Engineer: Which surface of the target does this nanobody cover? The target is an HTH luxR-type domain-containing protein from Gammaproteobacteria.

Its sequence is: MGNESQVITIEIIIEQYGAALWRLATTMEFDRTKCEDLYQNMLIAIWQALPKLREQIHLKAYIFRIARNRAISHLAYETNQQDKVTLDFDVPFDANPITELLVQKRQQQLLAAIQALPLGQREVIALYFEGFSYAEIAEVLQISENNVGVRISRAGSKLSEILLP

The starting nanobody, numbered sequentially along its chain, is: DVQLQESGGGLVQAGGSLRLSCAASGSINRFFSVGWWRQAPGKEREFVARILLREFPNLADSVKGRFTISIDSAENTLALQMNRLKPEDTAVYYCFADLDREYWGQGTQVTVSS

Predicted structure:
């Protein structure tokens, strides 16, 4: 039924990978509004790459490489802009952080611990947690599988120190 | 040496349940993560579920709400409870553990008939 000439669309990618892409964005950007912007920019970049995506043997790795590259660009721009302007808004003083309302307490602890890691360890553990193999992570980040293993081991040690008694 | 032994696979009708178990040599709590991957014929091995640092489970989106992963420290086993099984869950299921490198069991067959 319906398998002839199925074309990869952004809607299919969002259905299959949208939740995982959102979780990747949350490991890179802690501010909810900026994280939503990052997520949208990831999807736009993936959408623009659709012709090349249809040529890929390793579709998942290619999608996440695009998203990861977008996250790196996002972090660079946010660092530069935060040095220039302090925004003063009237927000309710008693507003709870959205991350506490959206995630169980234990998962909030894990996310905060991941966000405290150096970037190289953070991106590896974020993909690892999503179920990427060492080979897939190596392909996404364009590093060796041995390097992936080393970074996972280091991330695991740091996470153990932060999260376990 | 790390040895992982799966059990609990079998044939079940769609909508049914199975519980997979994985016994580990040594303490199962020593691993950075433990979990399950599966491989259907002609497909790549895919992630099903893991527990990170014995406390932080994560499941693939395709099985969330149907599968539950747990560690029984007293029995020194990792379990995967699979409910509302579908024919697309048919695969060889591999126990997985990560410490200093990746360790894999030999796999157990799960077949879900329509």
């Amino acid at each position: 039924m319906g398998n002839e000439s199925q074309v990869i669309t952004i809607e299919i990618i969002i259905e299959q990978y949208g939740a995982a892409l959102w979780r990747l964005a949350t490991t890179m950007e802690f501010d909810r509004t900026k994280c939503e912007d990052l997520y949208q920019n990831m999807l736009i970049a993936i959408w623009q790459a659709l012709p090349k995506l249809r040529e890929q043997i390793h579709l998942k790795a290619y999608i996440f490489r695009i998203a990861r590259n977008r996250a790196i660009s996002h972090l660079a721009y946010e660092t530069n802009q935060q040095d220039k302007v302090t925004l003063d808004f009237d927000v309710p003083f008693d507003a709870n952080p959205i991350t506490e309302l959206l995630v169980q307490k234990r998962q909030q602890q894990l996310l905060a611990a991941i966000q405290a890691l150096p970037l190289g360890q953070r991106e590896v553990i974020a993909l690892y947690f999503e179920g990427f193999s060492y080979a897939e992570i190596a392909e996404v980040l364009q590093i060796s599988e041995n390097n992936v293993g080393v970074r996972i081991s280091r991330a695991g040690s740091k996470l153990s120190e932060i999260l376990l008694p | 040496d790390v040895q992982l032994q799966e059990s609990g696979g079998g044939l079940v009708q769609a909508g049914g349940s199975l519980r997979l178990s994985c016994a580990a040599s040594g303490s199962i709590n020593r691993f950075f993560s433990v979990g399950w991957w599966r491989q259907a014929p002609g497909k790549e091995r895919e992630f099903v579920a893991r527990i990170l640092l014995r406390e932080f489970p994560n499941l693939a989106d395709s099985v969330k709400g149907r599968f539950t992963i747990s560690i029984d420290s007293a029995e020194n086993t990792l379990a995967l409870q699979m409910n509302r099984l579908k024919p697309e869950d048919t695969a060889v299921y591999y126990c997985f553990a990560d410490l200093d490198r990746e360790y894999w069991g030999q796999g157990t067959q799960v077949t879900v008939s329509s």

Analyst: It covers a mostly helical surface. The target's stretch from Tyr128 to Tyr134, which includes a short loop, meets the binder's framework and its three binding loops, the CDRs. CDR2 also reaches target Arg106 and Leu110 and the C-terminal region from Leu159 to Leu164. All structures and outcomes here are computed rather than measured, with each effect drawn from a comparison of modelled interfaces.

Engineer: What does F56I do in CDR2?

Analyst: Predicted binding is stronger. The binder's Phe56 lies against target Arg106, Leu110 and Leu163, while Ile56 keeps only Leu110 in this mutant. Binder Trp37 also loses touch with target Gly131. A compact, branched side chain may fit better here, though the contacts alone don't explain the gain. Ile56 is carried forward.

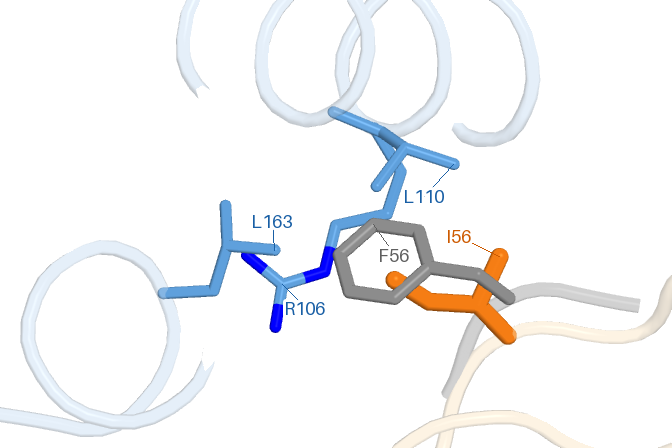
F56I is shown with the old side chain in gray, the new one in orange, and target Arg106, Leu110 and Leu163 in blue. Only one of the repeated predictions is pictured each time, with dashes for its possible hydrogen bonds; the text follows the consensus of the predictions, so the two can differ.

Engineer: And N58H, a little further along that loop?

Analyst: It makes predicted binding far weaker. The binder's Asn58 hydrogen-bonds to the backbone of target Phe129, and with histidine the nanobody has no reliable placement. The larger ring may be unable to reproduce the amide's bonding geometry, so Asn58 stays.

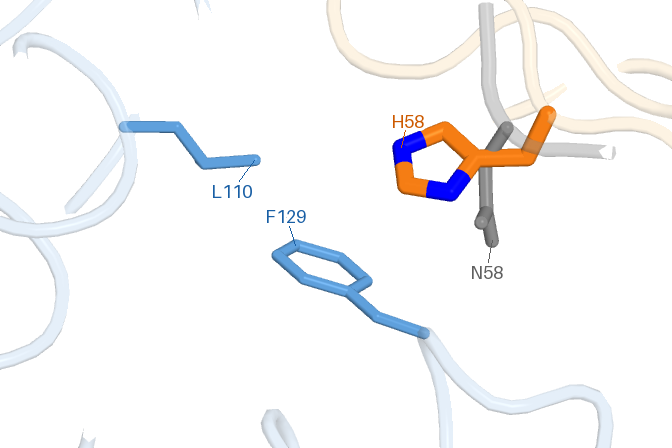
N58H is shown with target Leu110 and Phe129.

Engineer: How does E102Q fare in CDR3?

Analyst: This mutant is predicted to bind more strongly, and it becomes the best design so far. Glutamate and glutamine both rest against target Tyr134, while elsewhere binder Phe32 loses contact with target Ile152. Since the two side chains are nearly the same shape, the benefit plausibly comes from removing the charge while keeping a polar tip.

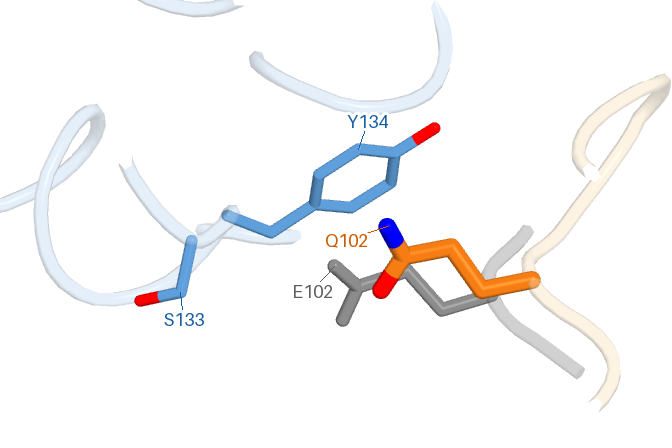
E102Q appears beside target Ser133 and Tyr134.

Engineer: Back in CDR2, what about L53F?

Analyst: Predicted binding strengthens, and the substitution is kept. The binder's Leu53 touches target Leu159, Ser160, Leu163 and Leu164. Phenylalanine retains these and also reaches Leu110, so the ring probably fills this leucine-rich patch more completely. Elsewhere, the backbone of binder Leu99 gains a hydrogen bond to target Ser153, and binder Phe32 parts from target Ile125 and Leu159.

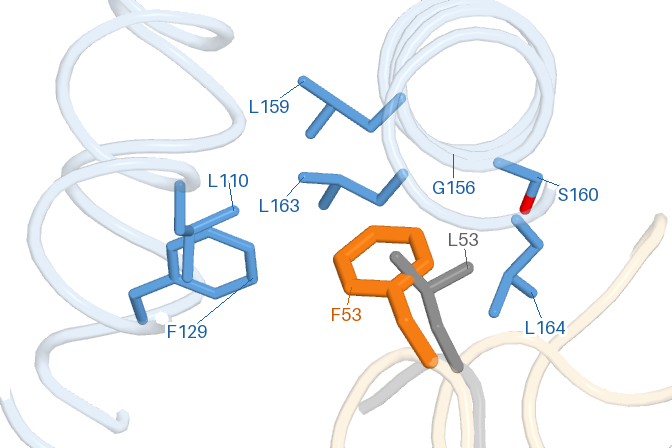
L53F is drawn among target Leu110, Phe129, Gly156, Leu159, Ser160, Leu163 and Leu164.

Engineer: With those substitutions in place, what happens with Q102V?

Analyst: The mutant has weaker predicted binding, so Gln102 remains. Valine still touches target Tyr134, as glutamine does, so no lost partner accounts for the drop. The short, branched side chain may lack the reach or polarity that suits this spot.

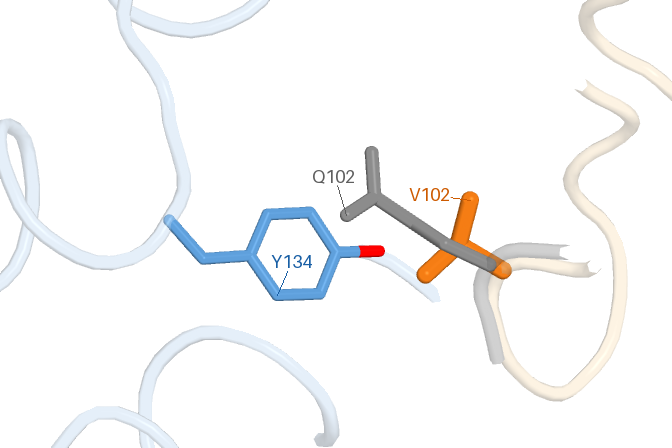
Q102V is shown next to target Tyr134.

Engineer: What is the effect of S33L in CDR1?

Analyst: Predicted binding is much weaker. The binder's Ser33 both touches and hydrogen-bonds to target Tyr128. Leucine lies against Tyr128 and Phe129 but cannot make that bond. Binder Phe53 gains contact with target Phe129 and binder Phe96 with Tyr128, while binder Arg50 stops resting on Tyr128 and Leu99 loses its bond to target Ser153. The added nonpolar contact apparently cannot replace a small, well-placed hydroxyl.

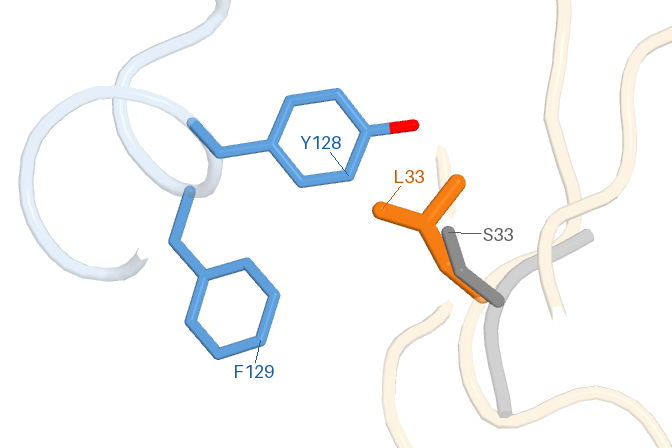
S33L is shown with target Tyr128 and Phe129.

Engineer: And its neighbour, F32Y?

Analyst: Expected binding is far weaker than for the best design so far. The binder's Phe32 sits against target Tyr128 and Gly156, whereas the tyrosine mutant cannot be placed with confidence. Glycine lets a ring approach a helix closely, so there may be no room or bonding partner for an added hydroxyl.

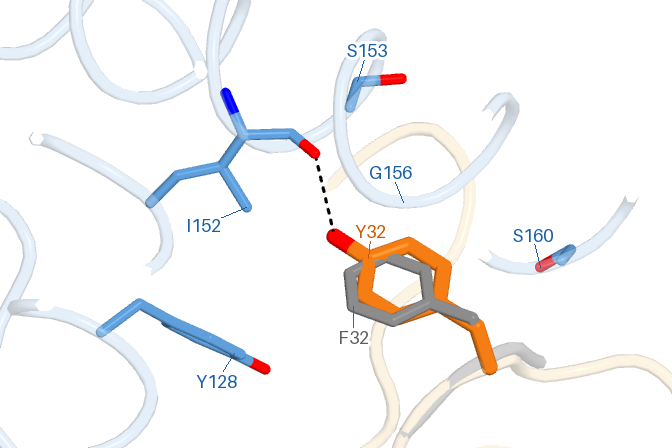
F32Y appears with target Tyr128, Ile152, Ser153, Gly156 and Ser160.

Engineer: What does D100L do in CDR3?

Analyst: It weakens predicted binding sharply. The binder's Asp100 only grazes target Ser153, and leucine does the same, so direct contacts explain little. Nearby, binder Asp98 loses its packing against target Tyr128. That hints that Asp100 helps maintain the shape of the loop.

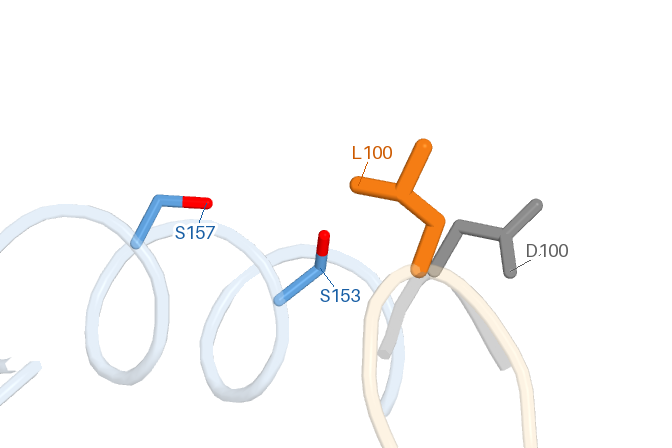
D100L is drawn with target Ser153 and Ser157.

Engineer: How about L99Y, next to it?

Analyst: Predicted binding is essentially unchanged, and Leu99 stays. Both leucine and tyrosine hydrogen-bond to target Ser153 through the binder's backbone, which may be why the side chain matters little. Binder Asp98 loses its packing against target Tyr128 here too, so that loss alone is unlikely to explain the D100L result.

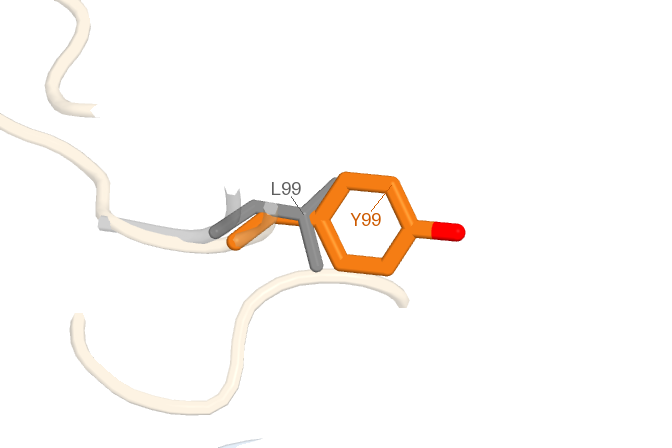
L99Y is shown with no target residue close enough to be drawn.

Engineer: What follows from L52N in CDR2?

Analyst: Much weaker binding is predicted. The binder's Leu52 rests on target Phe129, and the asparagine mutant yields no trustworthy arrangement of the complex. Asparagine is similar in size but polar, and burying its amide against an aromatic ring probably costs hydrogen bonds to water without replacing them.

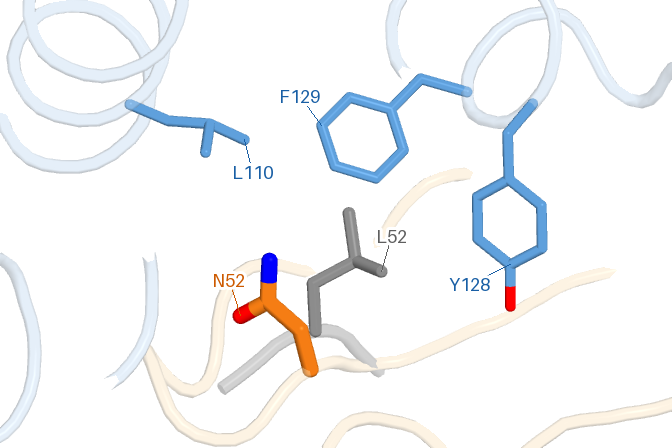
The L52N mutant is laid onto the earlier design's pose, with target Leu110, Tyr128 and Phe129.

Engineer: And L99A in CDR3?

Analyst: It leaves predicted binding about where it is, so the design keeps leucine. The backbone hydrogen bond to target Ser153 survives with alanine. Small, aliphatic and aromatic side chains all fare alike here, which supports the idea that this position contributes through its main chain.

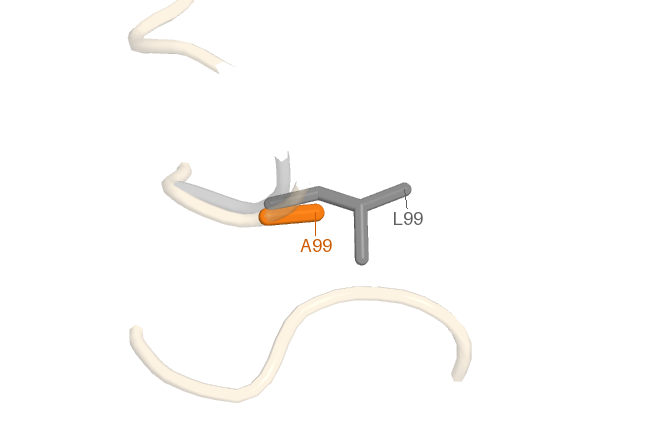
L99A is shown without target residues, as none lies near enough.

Engineer: What does D98F do in the same loop?

Analyst: Predicted binding becomes far weaker. The binder's Asp98 lies against target Tyr128 and hydrogen-bonds to both Tyr128 and Tyr134. With phenylalanine, the nanobody's position is uncertain. A carboxylate is a good acceptor for tyrosine hydroxyls, and a bulky ring with no acceptor probably removes an anchor.

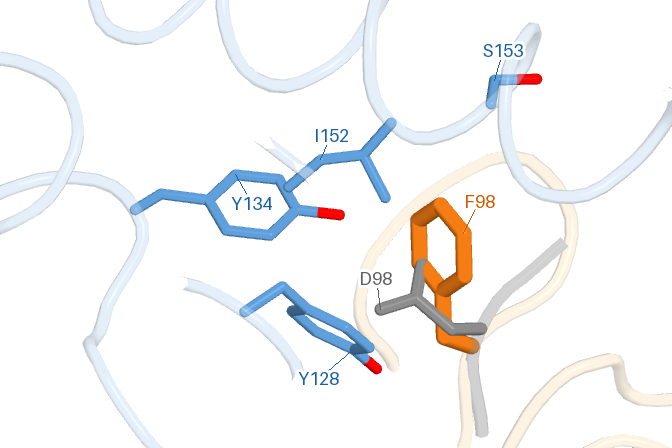
D98F appears with target Tyr128, Tyr134, Ile152 and Ser153.

Engineer: How does Q102M compare with the best design so far?

Analyst: Its predicted binding is much weaker. Methionine keeps glutamine's contact with target Tyr134, and binder Arg50 even gains a hydrogen bond to target Tyr128, so the contacts don't explain the loss. Glutamine outperforms glutamate, valine and methionine, which suggests that the position suits a neutral, polar group and that length alone is not enough.

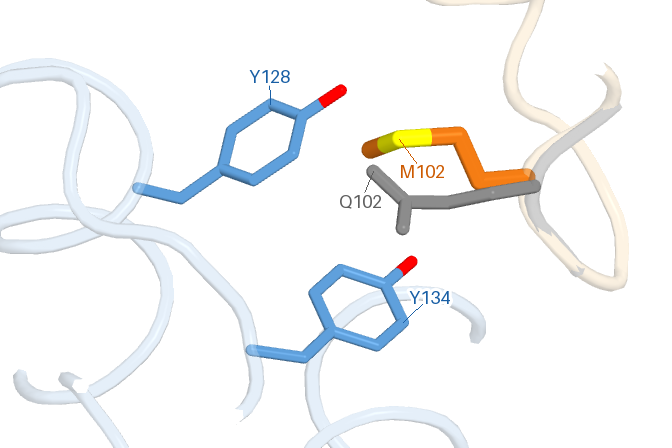
Q102M is drawn beside target Tyr128 and Tyr134.

Engineer: What about R54F in CDR2?

Analyst: That substitution weakens predicted binding. Arginine and phenylalanine both touch target Leu164, but in the mutant the binder's neighbouring Phe53 loses its own contact with that leucine. A second ring may disturb how the first sits in the hydrophobic patch.

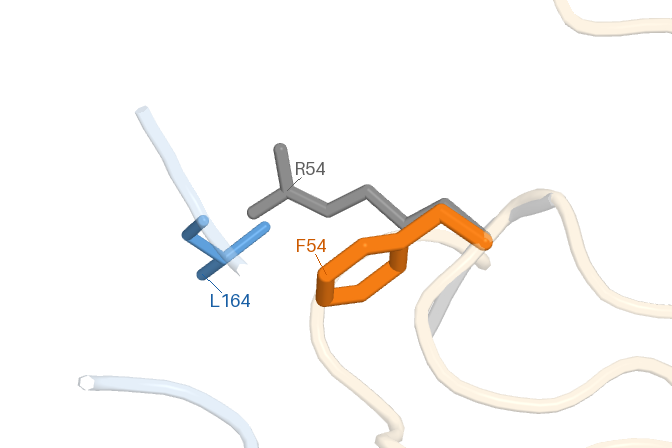
R54F is shown with target Leu164.

Engineer: And D98L in CDR3?

Analyst: The prediction is for far weaker binding. Leucine still lies against target Tyr128, but the aspartate's hydrogen bonds to Tyr128 and Tyr134 are gone, and binder Phe32 also loses contact with Tyr128. Leucine is much closer to aspartate in shape than phenylalanine is, so the two mutants together point to lost hydrogen bonding more than to bulk.

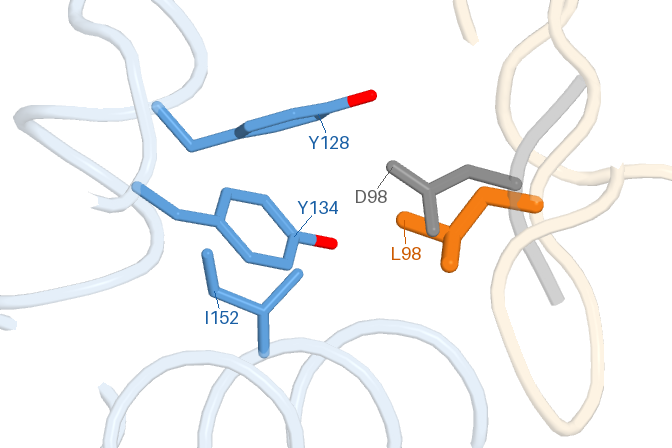
D98L appears with target Tyr128, Tyr134 and Ile152.

Engineer: What happens with P57W in CDR2?

Analyst: Binding is predicted to be weaker. The binder's Pro57 touches target Val103, while tryptophan, despite its size, finds no consistent partner on the target. Proline also restricts the backbone, so the mutant may lose some loop rigidity along with the contact.

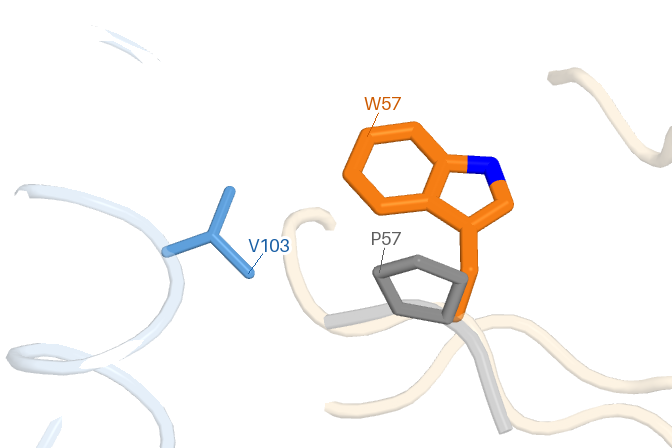
P57W is drawn with target Val103.

Engineer: And L52P in that loop?

Analyst: Predicted binding weakens greatly. The contact between binder Leu52 and target Phe129 is lost, and the nanobody adopts a different pose in which proline only brushes target Leu164. Proline may distort the backbone, but together with L52N the result suggests that this site needs a nonpolar side chain long enough to reach Phe129.

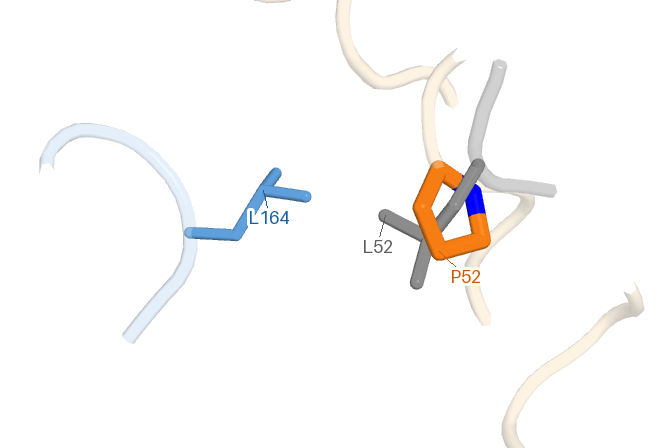
L52P is shown with target Leu164, with the old binder laid onto the new pose.

Engineer: Which design comes out best overall?

Analyst: The one carrying F56I, E102Q and L53F. Its predicted binding is far stronger than that of the starting nanobody, and its interface is modelled with confidence.

Its sequence is: DVQLQESGGGLVQAGGSLRLSCAASGSINRFFSVGWWRQAPGKEREFVARILFREIPNLADSVKGRFTISIDSAENTLALQMNRLKPEDTAVYYCFADLDRQYWGQGTQVTVSS

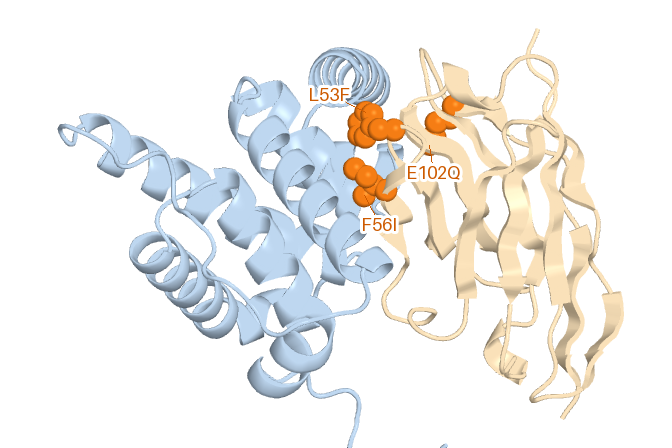
The whole final complex is shown with the target in pale blue, the binder in pale orange, and the side chains changed by L53F, F56I and E102Q as orange spheres.

Engineer: So what does this target want from a binder?

Analyst: The predictions favor precise polar contacts around the target's Tyr128, Phe129 and Tyr134. On the binder, that means a small hydroxyl at Ser33, a hydrogen-bond acceptor for both tyrosines at Asp98, a short amide at Asn58 for the Phe129 backbone, and a neutral amide at Gln102. Binder Arg50 also bonds to the target's backbone here, and Glu55 forms a salt bridge with target Arg106, though no mutant tests either.

Beside that polar network, they favor well-fitted nonpolar side chains on the binder: Phe53 in the target's leucine-rich patch, Ile56 against target Leu110 and, in the final complex, Arg106, Leu52 on target Phe129, and Pro57 on target Val103. Binder Phe32 does better without a hydroxyl, while position 99 tolerates varied side chains.

They argue against trading the binder's hydrogen-bonding side chains for hydrophobic bulk, and against asparagine or proline at position 52. Nonpolar replacements at binder Arg54, Asp100 and Gln102 are also best avoided, since those tried weaken predicted binding even when the residue's own contacts look unchanged.